Minibinder variants against a Bacillota DUF669 domain-containing protein

The binder covered a patch of strands and flanking loops on a DUF669 domain-containing protein from Bacillota, where aromatic side chains lay among polar and positively charged ones. All structures and binding effects described here were predicted by a model, and experiments might show something different.

Target sequence: MSNIWEEFDKTVDLEGLQKDLEEFDKNGSQQNFKEVPHGNYEVSVEKLEMKTSKSKRVMFTCWFKIVEGEYKNSMIFMNQVIDFPLGIHKMHELLKGLTRECETKYDFTNAGFTYTKCNEQILDVFEEIHGNYEYALEYKADSKNSQFNTFKILEVYALED

Starting binder, 63 residues: DNPFDPSTIEGILAFLRSLQDYLGMEVEDFEEAGMAGSERYANTLRRYNDTKAAIARNEALLQ

Here is the predicted structure of the unmutated complex.
Amino acid sequence: MSNIWEEFDKTVDLEGLQKDLEEFDKNGSQQNFKEVPHGNYEVSVEKLEMKTSKSKRVMFTCWFKIVEGEYKNSMIFMNQVIDFPLGIHKMHELLKGLTRECETKYDFTNAGFTYTKCNEQILDVFEEIHGNYEYALEYKADSKNSQFNTFKILEVYALED
Amino acid sequence: DNPFDPSTIEGILAFLRSLQDYLGMEVEDFEEAGMAGSERYANTLRRYNDTKAAIARNEALLQ
Repeated sequence: MSNIWEEFDKTVDLEGLQKDLEEFDKNGSQQNFKEVPHGNYEVSVEKLEMKTSKSKRVMFTCWFKIVEGEYKNSMIFMNQVIDFPLGIHKMHELLKGLTRECETKYDFTNAGFTYTKCNEQILDVFEEIHGNYEYALEYKADSKNSQFNTFKILEVYALED
Repeated sequence: DNPFDPSTIEGILAFLRSLQDYLGMEVEDFEEAGMAGSERYANTLRRYNDTKAAIARNEALLQ
């Protein structure tokens, strides 16, 4: 008496699949879960948003995915509190880097800043950059507080079809 | 420039709470990205819990 899963097993190369699953466990897990040392990486932006932390602080979040090299597919997360001037400045410097080659001219100045406008700009930026650019990212420990990191866009690469 | 005054308990707490927010957001990022089984997640969660314990110790000094 065969069930659907037994019939499926007869038609699938199980030995080949098992090797692929073992390789995925070894390579996929290793590549995505490694500690990412400070350094320079080629990255894409996978998430760009404004949100609130559990402690009700306004946060800017950017997810970088490494697209080549030893750490390919590993993630670098940037989370920046933006309820104070230095935090807003750090967010604006990243946004200027991300949009350097965009057709849209964004204005990331303090004049007339509101969180509503900030959120609208972030949504527009993500829509324009996602899938269209990759970046050279400098990922370093903050020199004044080594428990925090700094993120700087060094170069912008437009993606071709 | 360091905005936290390490010579006072209040300054130490301000730093630790900022660090707790930072680490908590990274823990959430790992969870959302499906990386909760990774060594990176475990290390970040450990740092988060250590920070939480340090906050509790310093809050007790204000009692």

The binder's first helix ran from target Phe148, past Asn79 and Phe77, to Trp63. The loop after that helix lay against target Phe33, and the second helix reached target Glu35 and Gln147. This sequence served as the first working design.

1. With L19H, predicted affinity was far lower. Binder Leu19, in the first helix, had rested against target Gln147 and Phe148. A polar imidazole was probably a poor substitute for leucine beside that phenyl ring, but the variant could not be placed reliably, leaving its contacts unknown. Leucine stayed.

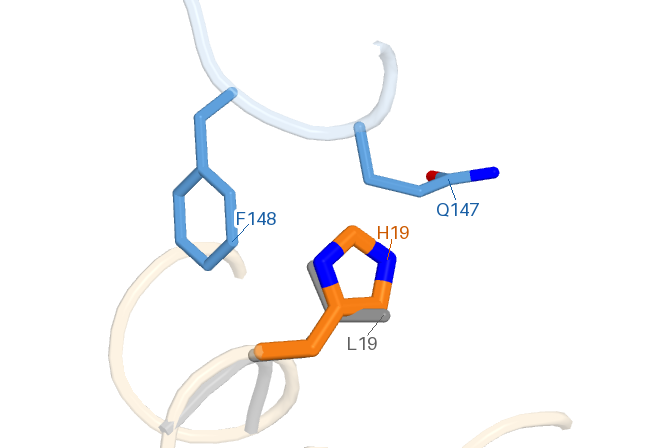
L19H laid onto the earlier design's pose near target Gln147 and Phe148, with the old side chain gray, the new one orange and target residues blue. Only one of the repeated predictions is pictured each time, with dashes for its possible hydrogen bonds; the text goes by what most predictions agree on, which may be fewer bonds.

2. M35I and R47L together ranked far worse than the working design and were dropped. Binder Met35, in the connecting loop, had touched target Asn32, Phe33 and Met75, while Arg47 in the second helix had hydrogen-bonded to target Gln147. Isoleucine has less reach than methionine, and a leucine side chain cannot hydrogen-bond. Either could have mattered, and no dependable pose emerged.

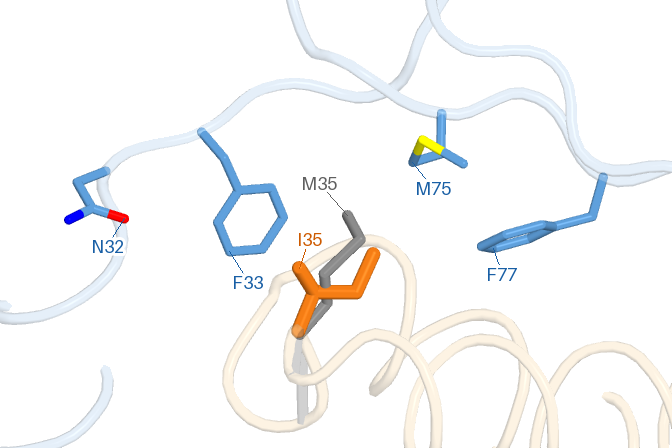
M35I beside target Asn32, Phe33, Met75 and Phe77.

3. F15K and S18V, both in the first helix, sent computed binding up. Binder Ser18 had only grazed the target, whereas Val18 settled against target Val81, Phe84 and Phe148, and binder Phe4 also reached Phe84. Binder Lys15 kept the contact with target Phe148 but lost Asn145. Covering the hydrophobic patch with valine seemed the likelier benefit, although neither change was tested alone. This became the working design.

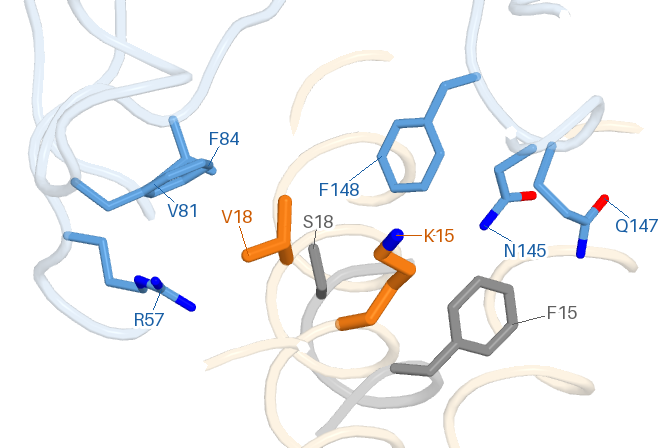
F15K and S18V with target Val81, Phe84, Asn145 and Phe148.

4. R17E left predicted affinity about the same. Both arginine and glutamate at this first-helix position merely brushed target Arg57, which may explain why reversing the charge mattered so little. The change was not kept.

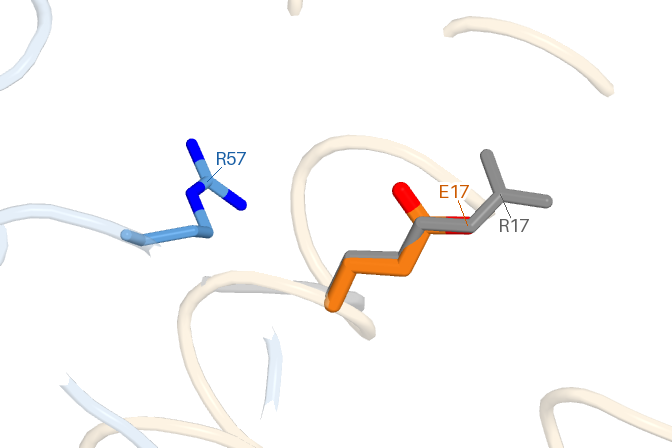
R17E near target Arg57.

5. The combination of E26Y, D29L and G37K was computed to be strongly unfavorable. In the first helix, Asp29 had formed a salt bridge with target Lys51 and hydrogen bonds with Trp63 and Asn79, all lost with leucine. Binder Tyr26 gained hydrogen bonds to the backbone of target Phe77 and Asn79, while loop position 37 made no lasting contact either way. Losing the aspartate's polar network was a plausible but unisolated cause. The working design stood.

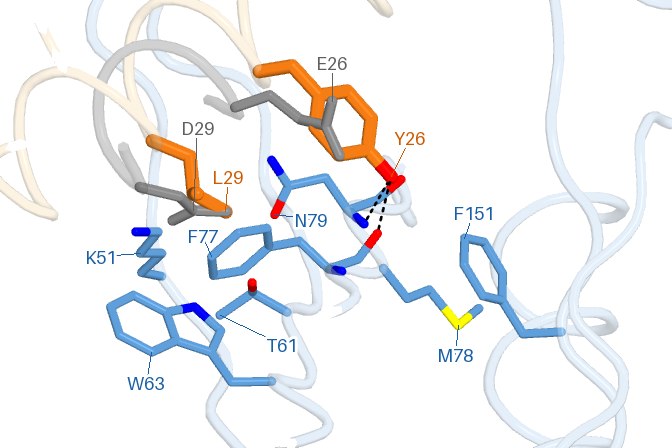
D29L and E26Y among target Lys51, Trp63, Phe77 and Asn79.

6. A design carrying M25G, D29S and R40Q was expected to be a weaker binder and was set aside. Binder Met25 had lain across target Lys51, Ser53, Met59 and Asn79, a surface glycine hardly reached. Binder Ser29 still hydrogen-bonded to target Trp63 but lost Lys51 and Asn79. In the second helix, Gln40 retained target Glu35 while giving up Phe33, Lys34 and the bond to the Met75 backbone. This design alone could not apportion the loss.

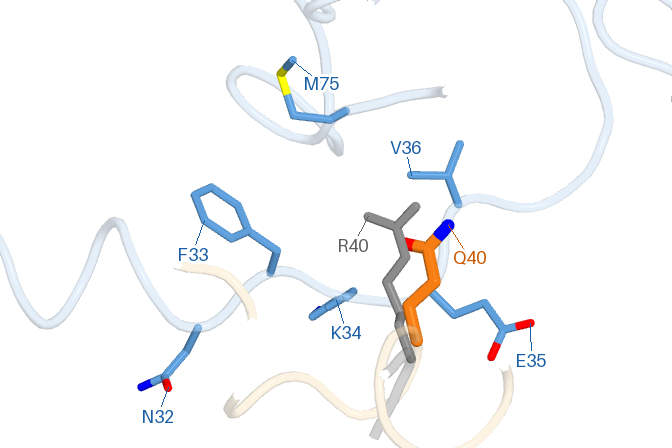
R40Q with target Phe33, Lys34, Glu35 and Met75.

7. After L19Q, computed binding went down. Binder Gln19 touched target Gln147 but no longer Phe148, and the pose shifted, with binder Val18 leaving target Val81 and Phe84. Taken with the histidine result, this suggested that polar side chains suited the site poorly. Leu19 was retained.

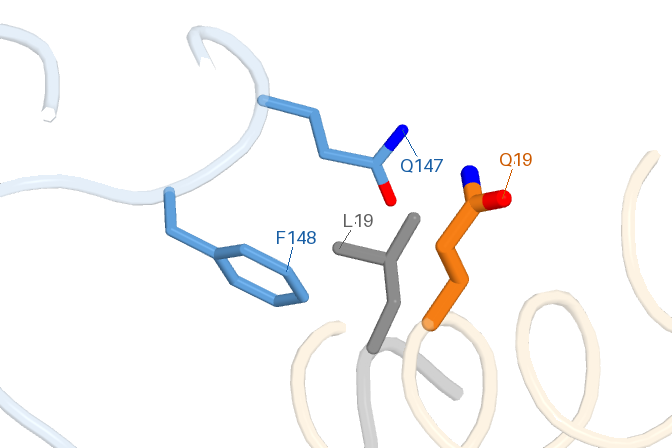
L19Q next to target Gln147 and Phe148.

8. E26T ranked better. Like the glutamate before it, Thr26 in the first helix sat against target Phe77, and it added a hydrogen bond to target Asn79. A short, neutral side chain offering both a methyl and a hydroxyl probably suited this boundary between ring and amide. The change entered the working design.

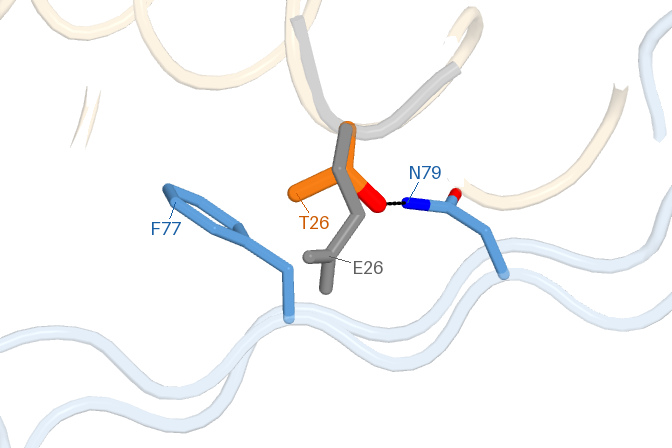
E26T beside target Phe77 and Asn79.

9. K15Q, V18W and F30L gave a much lower predicted affinity and were discarded. Binder Trp18 kept valine's partners and extended to target Leu86 and Lys90, but binder Gln15 scarcely reached target Phe148. Binder Leu30 still met target Phe77, and binder Asn43 lost its hydrogen bond to target Glu35. The bulky indole may have disturbed the fit despite its wider reach, though the other changes could have contributed.

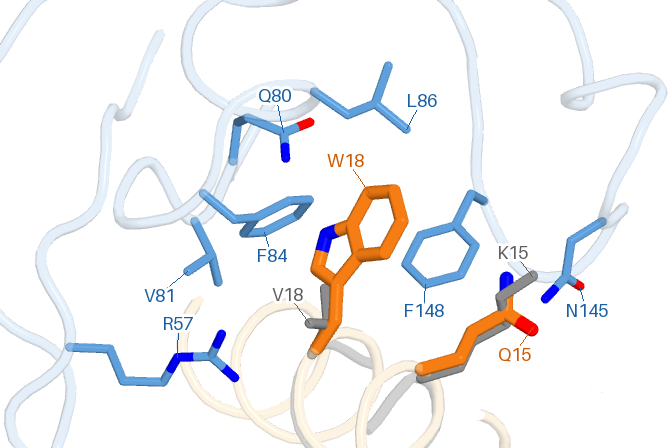
V18W and K15Q with target Val81, Phe84, Leu86 and Phe148.

10. With D21F, computed binding fell sharply. Asp21, in the first helix, had hydrogen-bonded to target Ser53 and Ser55 and paired with Arg57. Phenylalanine offered only nonpolar contact with target Ser53, Arg57, Met59 and Val81. The binder also moved, taking its Phe4 and Val18 off target Phe84. This site of hydroxyls and positive charge appeared to prefer the carboxylate, which stayed.

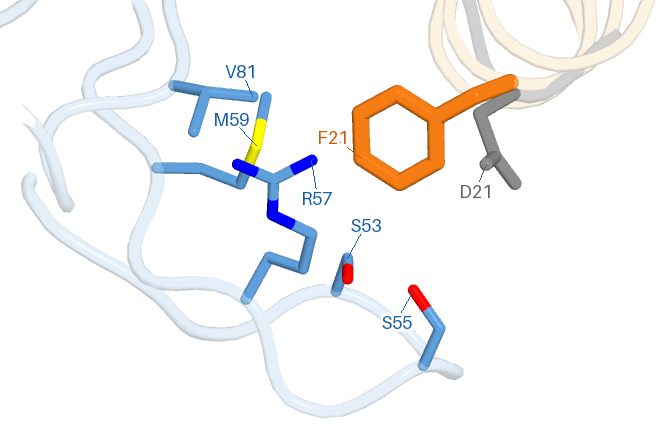
D21F near target Ser53, Ser55 and Arg57, with the old binder laid onto the new pose.

11. K15F, Y22Q and F30M together were computed to be favorable. The restored binder Phe15 touched target Asn145, Gln147 and Phe148. Midway along the first helix, Gln22 traded tyrosine's contacts with target Phe148 and Asn149 for hydrogen bonds to target Gln80 and the backbone of Asn79 and Val81. An amide both donates and accepts hydrogen bonds, which probably suited this strand. Binder Met30 remained against target Phe77. The credit could not be divided, and all three joined the working design.

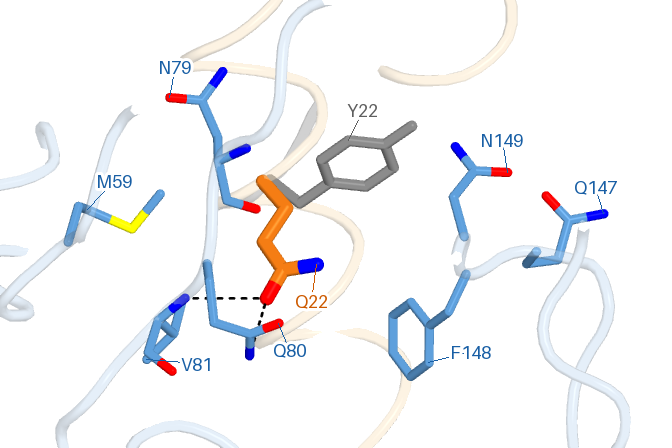
Y22Q with target Asn79, Gln80, Val81, Phe148 and Asn149.

12. The design with F15H, L19F and T26W ranked far worse. Binder His15 largely lost touch with the target loop around Phe148, while binder Phe19 kept leucine's partners. Binder Trp26 stayed on target Phe77 but lacked threonine's hydrogen bond to Asn79. Either loss, or crowding by the larger rings, might have been responsible. Nothing was carried forward.

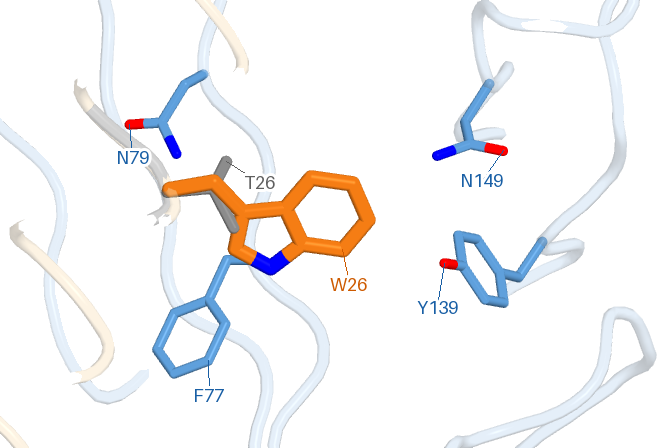
T26W near target Phe77, Asn79, Tyr139 and Asn149.

13. M25G and D29S made little difference to computed binding and were not adopted. Binder Gly25 lost methionine's side-chain contacts but hydrogen-bonded to target Asn79 through its backbone. Binder Ser29 kept the bonds to target Trp63 and Asn79 without the Lys51 salt bridge. This pointed toward R40Q as the costly change in design 6, though only tentatively, because the working design had changed in between.

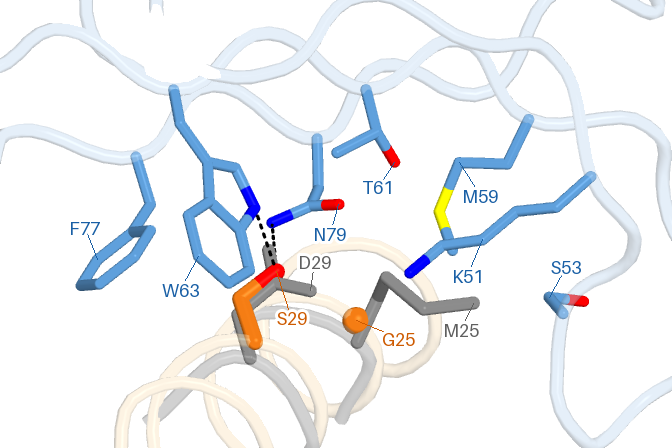
D29S and M25G with target Lys51, Met59, Trp63 and Asn79.

14. E32I with S38T ranked about level with the working design, which was kept. Near the end of the first helix, Ile32 gave up the salt bridge to target Lys47 but still leaned on Trp63. In the binder's loop, Thr38 met target Phe33 as serine had. The salt bridge probably contributed little, as is common for charge pairs open to water.

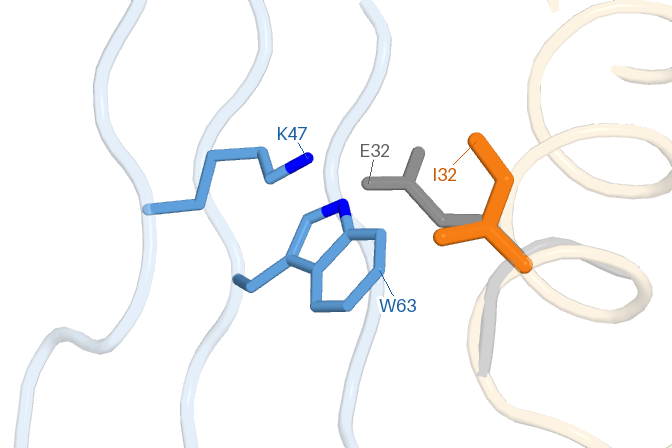
E32I beside target Lys47 and Trp63.

15. For V18F, Q22T and S38Y, predicted affinity was lower. Binder Thr22 lost glutamine's hydrogen bonds along target Asn79 to Val81, presumably for lack of length. Binder Phe18 exchanged target Val81 for Arg57, and binder Tyr38 stayed on target Phe33. The missing strand bonds offered the simplest explanation, although bulk at position 18 may also have hurt. The changes were dropped.

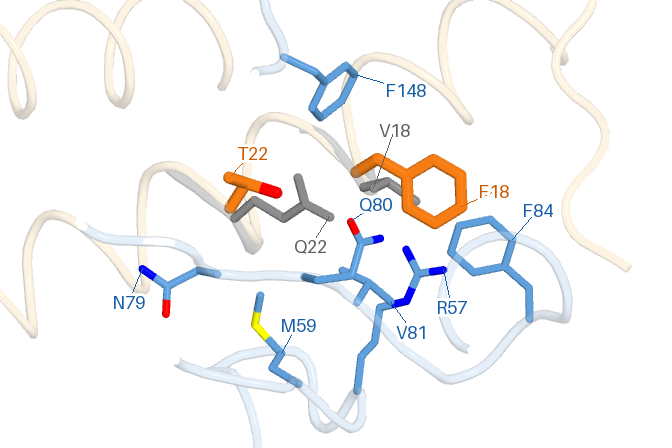
Q22T and V18F with target Arg57, Asn79, Gln80, Val81 and Phe84.

16. M25A was expected to bind about as well as the working design. Binder Ala25 touched target Asn79 but no longer Lys51, Ser53 or Met59, while binder Glu28 picked up target Lys54. Methionine's broad contact apparently added little, in line with design 13, but Met25 remained in place.

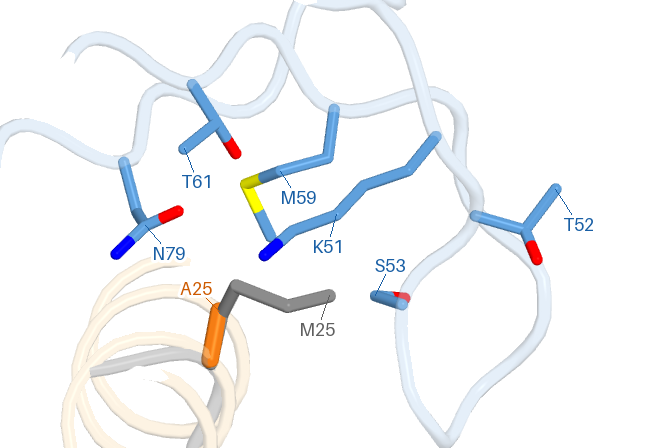
M25A among target Lys51, Ser53, Met59 and Asn79.

17. Pairing P6F with M25A left computed binding essentially unchanged. In the binder's opening loop, Pro6 had made no persistent contact, and phenylalanine only skimmed target Asn145, probably too lightly to matter. Binder Ala25 touched target Met59 and Asn79. Neither change was kept.

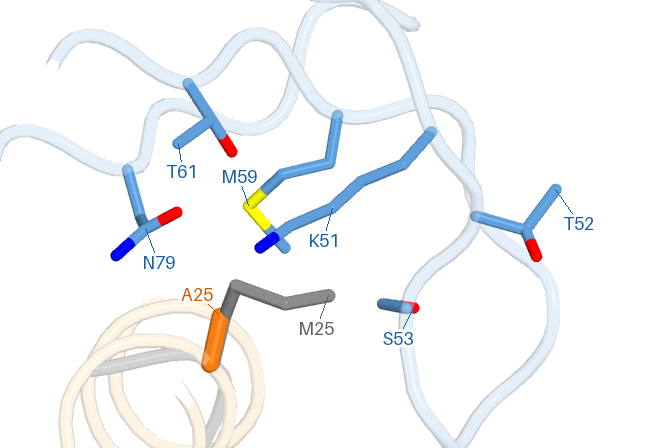
M25A with target Lys51, Ser53, Met59, Thr61 and Asn79.

Design 11 was the best overall. It carried S18V, Y22Q, E26T and F30M, with position 15 back at phenylalanine. It ranked far better than the start, and its interface was predicted with confidence.

Final binder: DNPFDPSTIEGILAFLRVLQDQLGMTVEDMEEAGMAGSERYANTLRRYNDTKAAIARNEALLQ

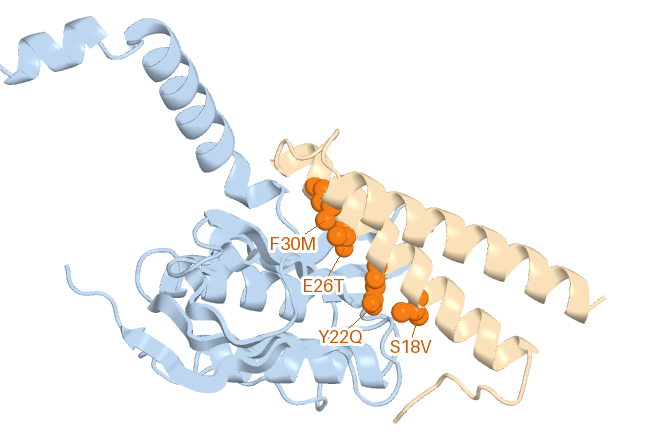
The final complex, with the target pale blue, the binder pale orange and side chains that differ from the start as orange spheres.

The predictions favored a first helix that was nonpolar where it faced target Val81, Phe84 and Phe148, with a compact Val18, Leu19 and, in the best design, Phe15. Farther along, they favored polar side chains of suitable length: Asp21 for target Ser53 and Ser55, Gln22 for the target strand from Asn79 to Val81, and Thr26 for target Phe77 and Asn79. Only the gain from Thr26 was shown by a single change. Binder position 29 appeared to need a hydrogen-bonding group for target Trp63 and Asn79, either aspartate or, in one background, serine. Binder Met35, Arg40 and Arg47 seemed worth keeping, on the evidence of combined changes alone.

The predictions disfavored polar replacements for binder Leu19 and a phenyl ring at position 21. Designs with large aromatics at 18 or 26, or leucine at 29, also ranked worse, always alongside other changes. Binder positions 6, 17, 25, 32 and 38 each accepted a substitution with little computed effect.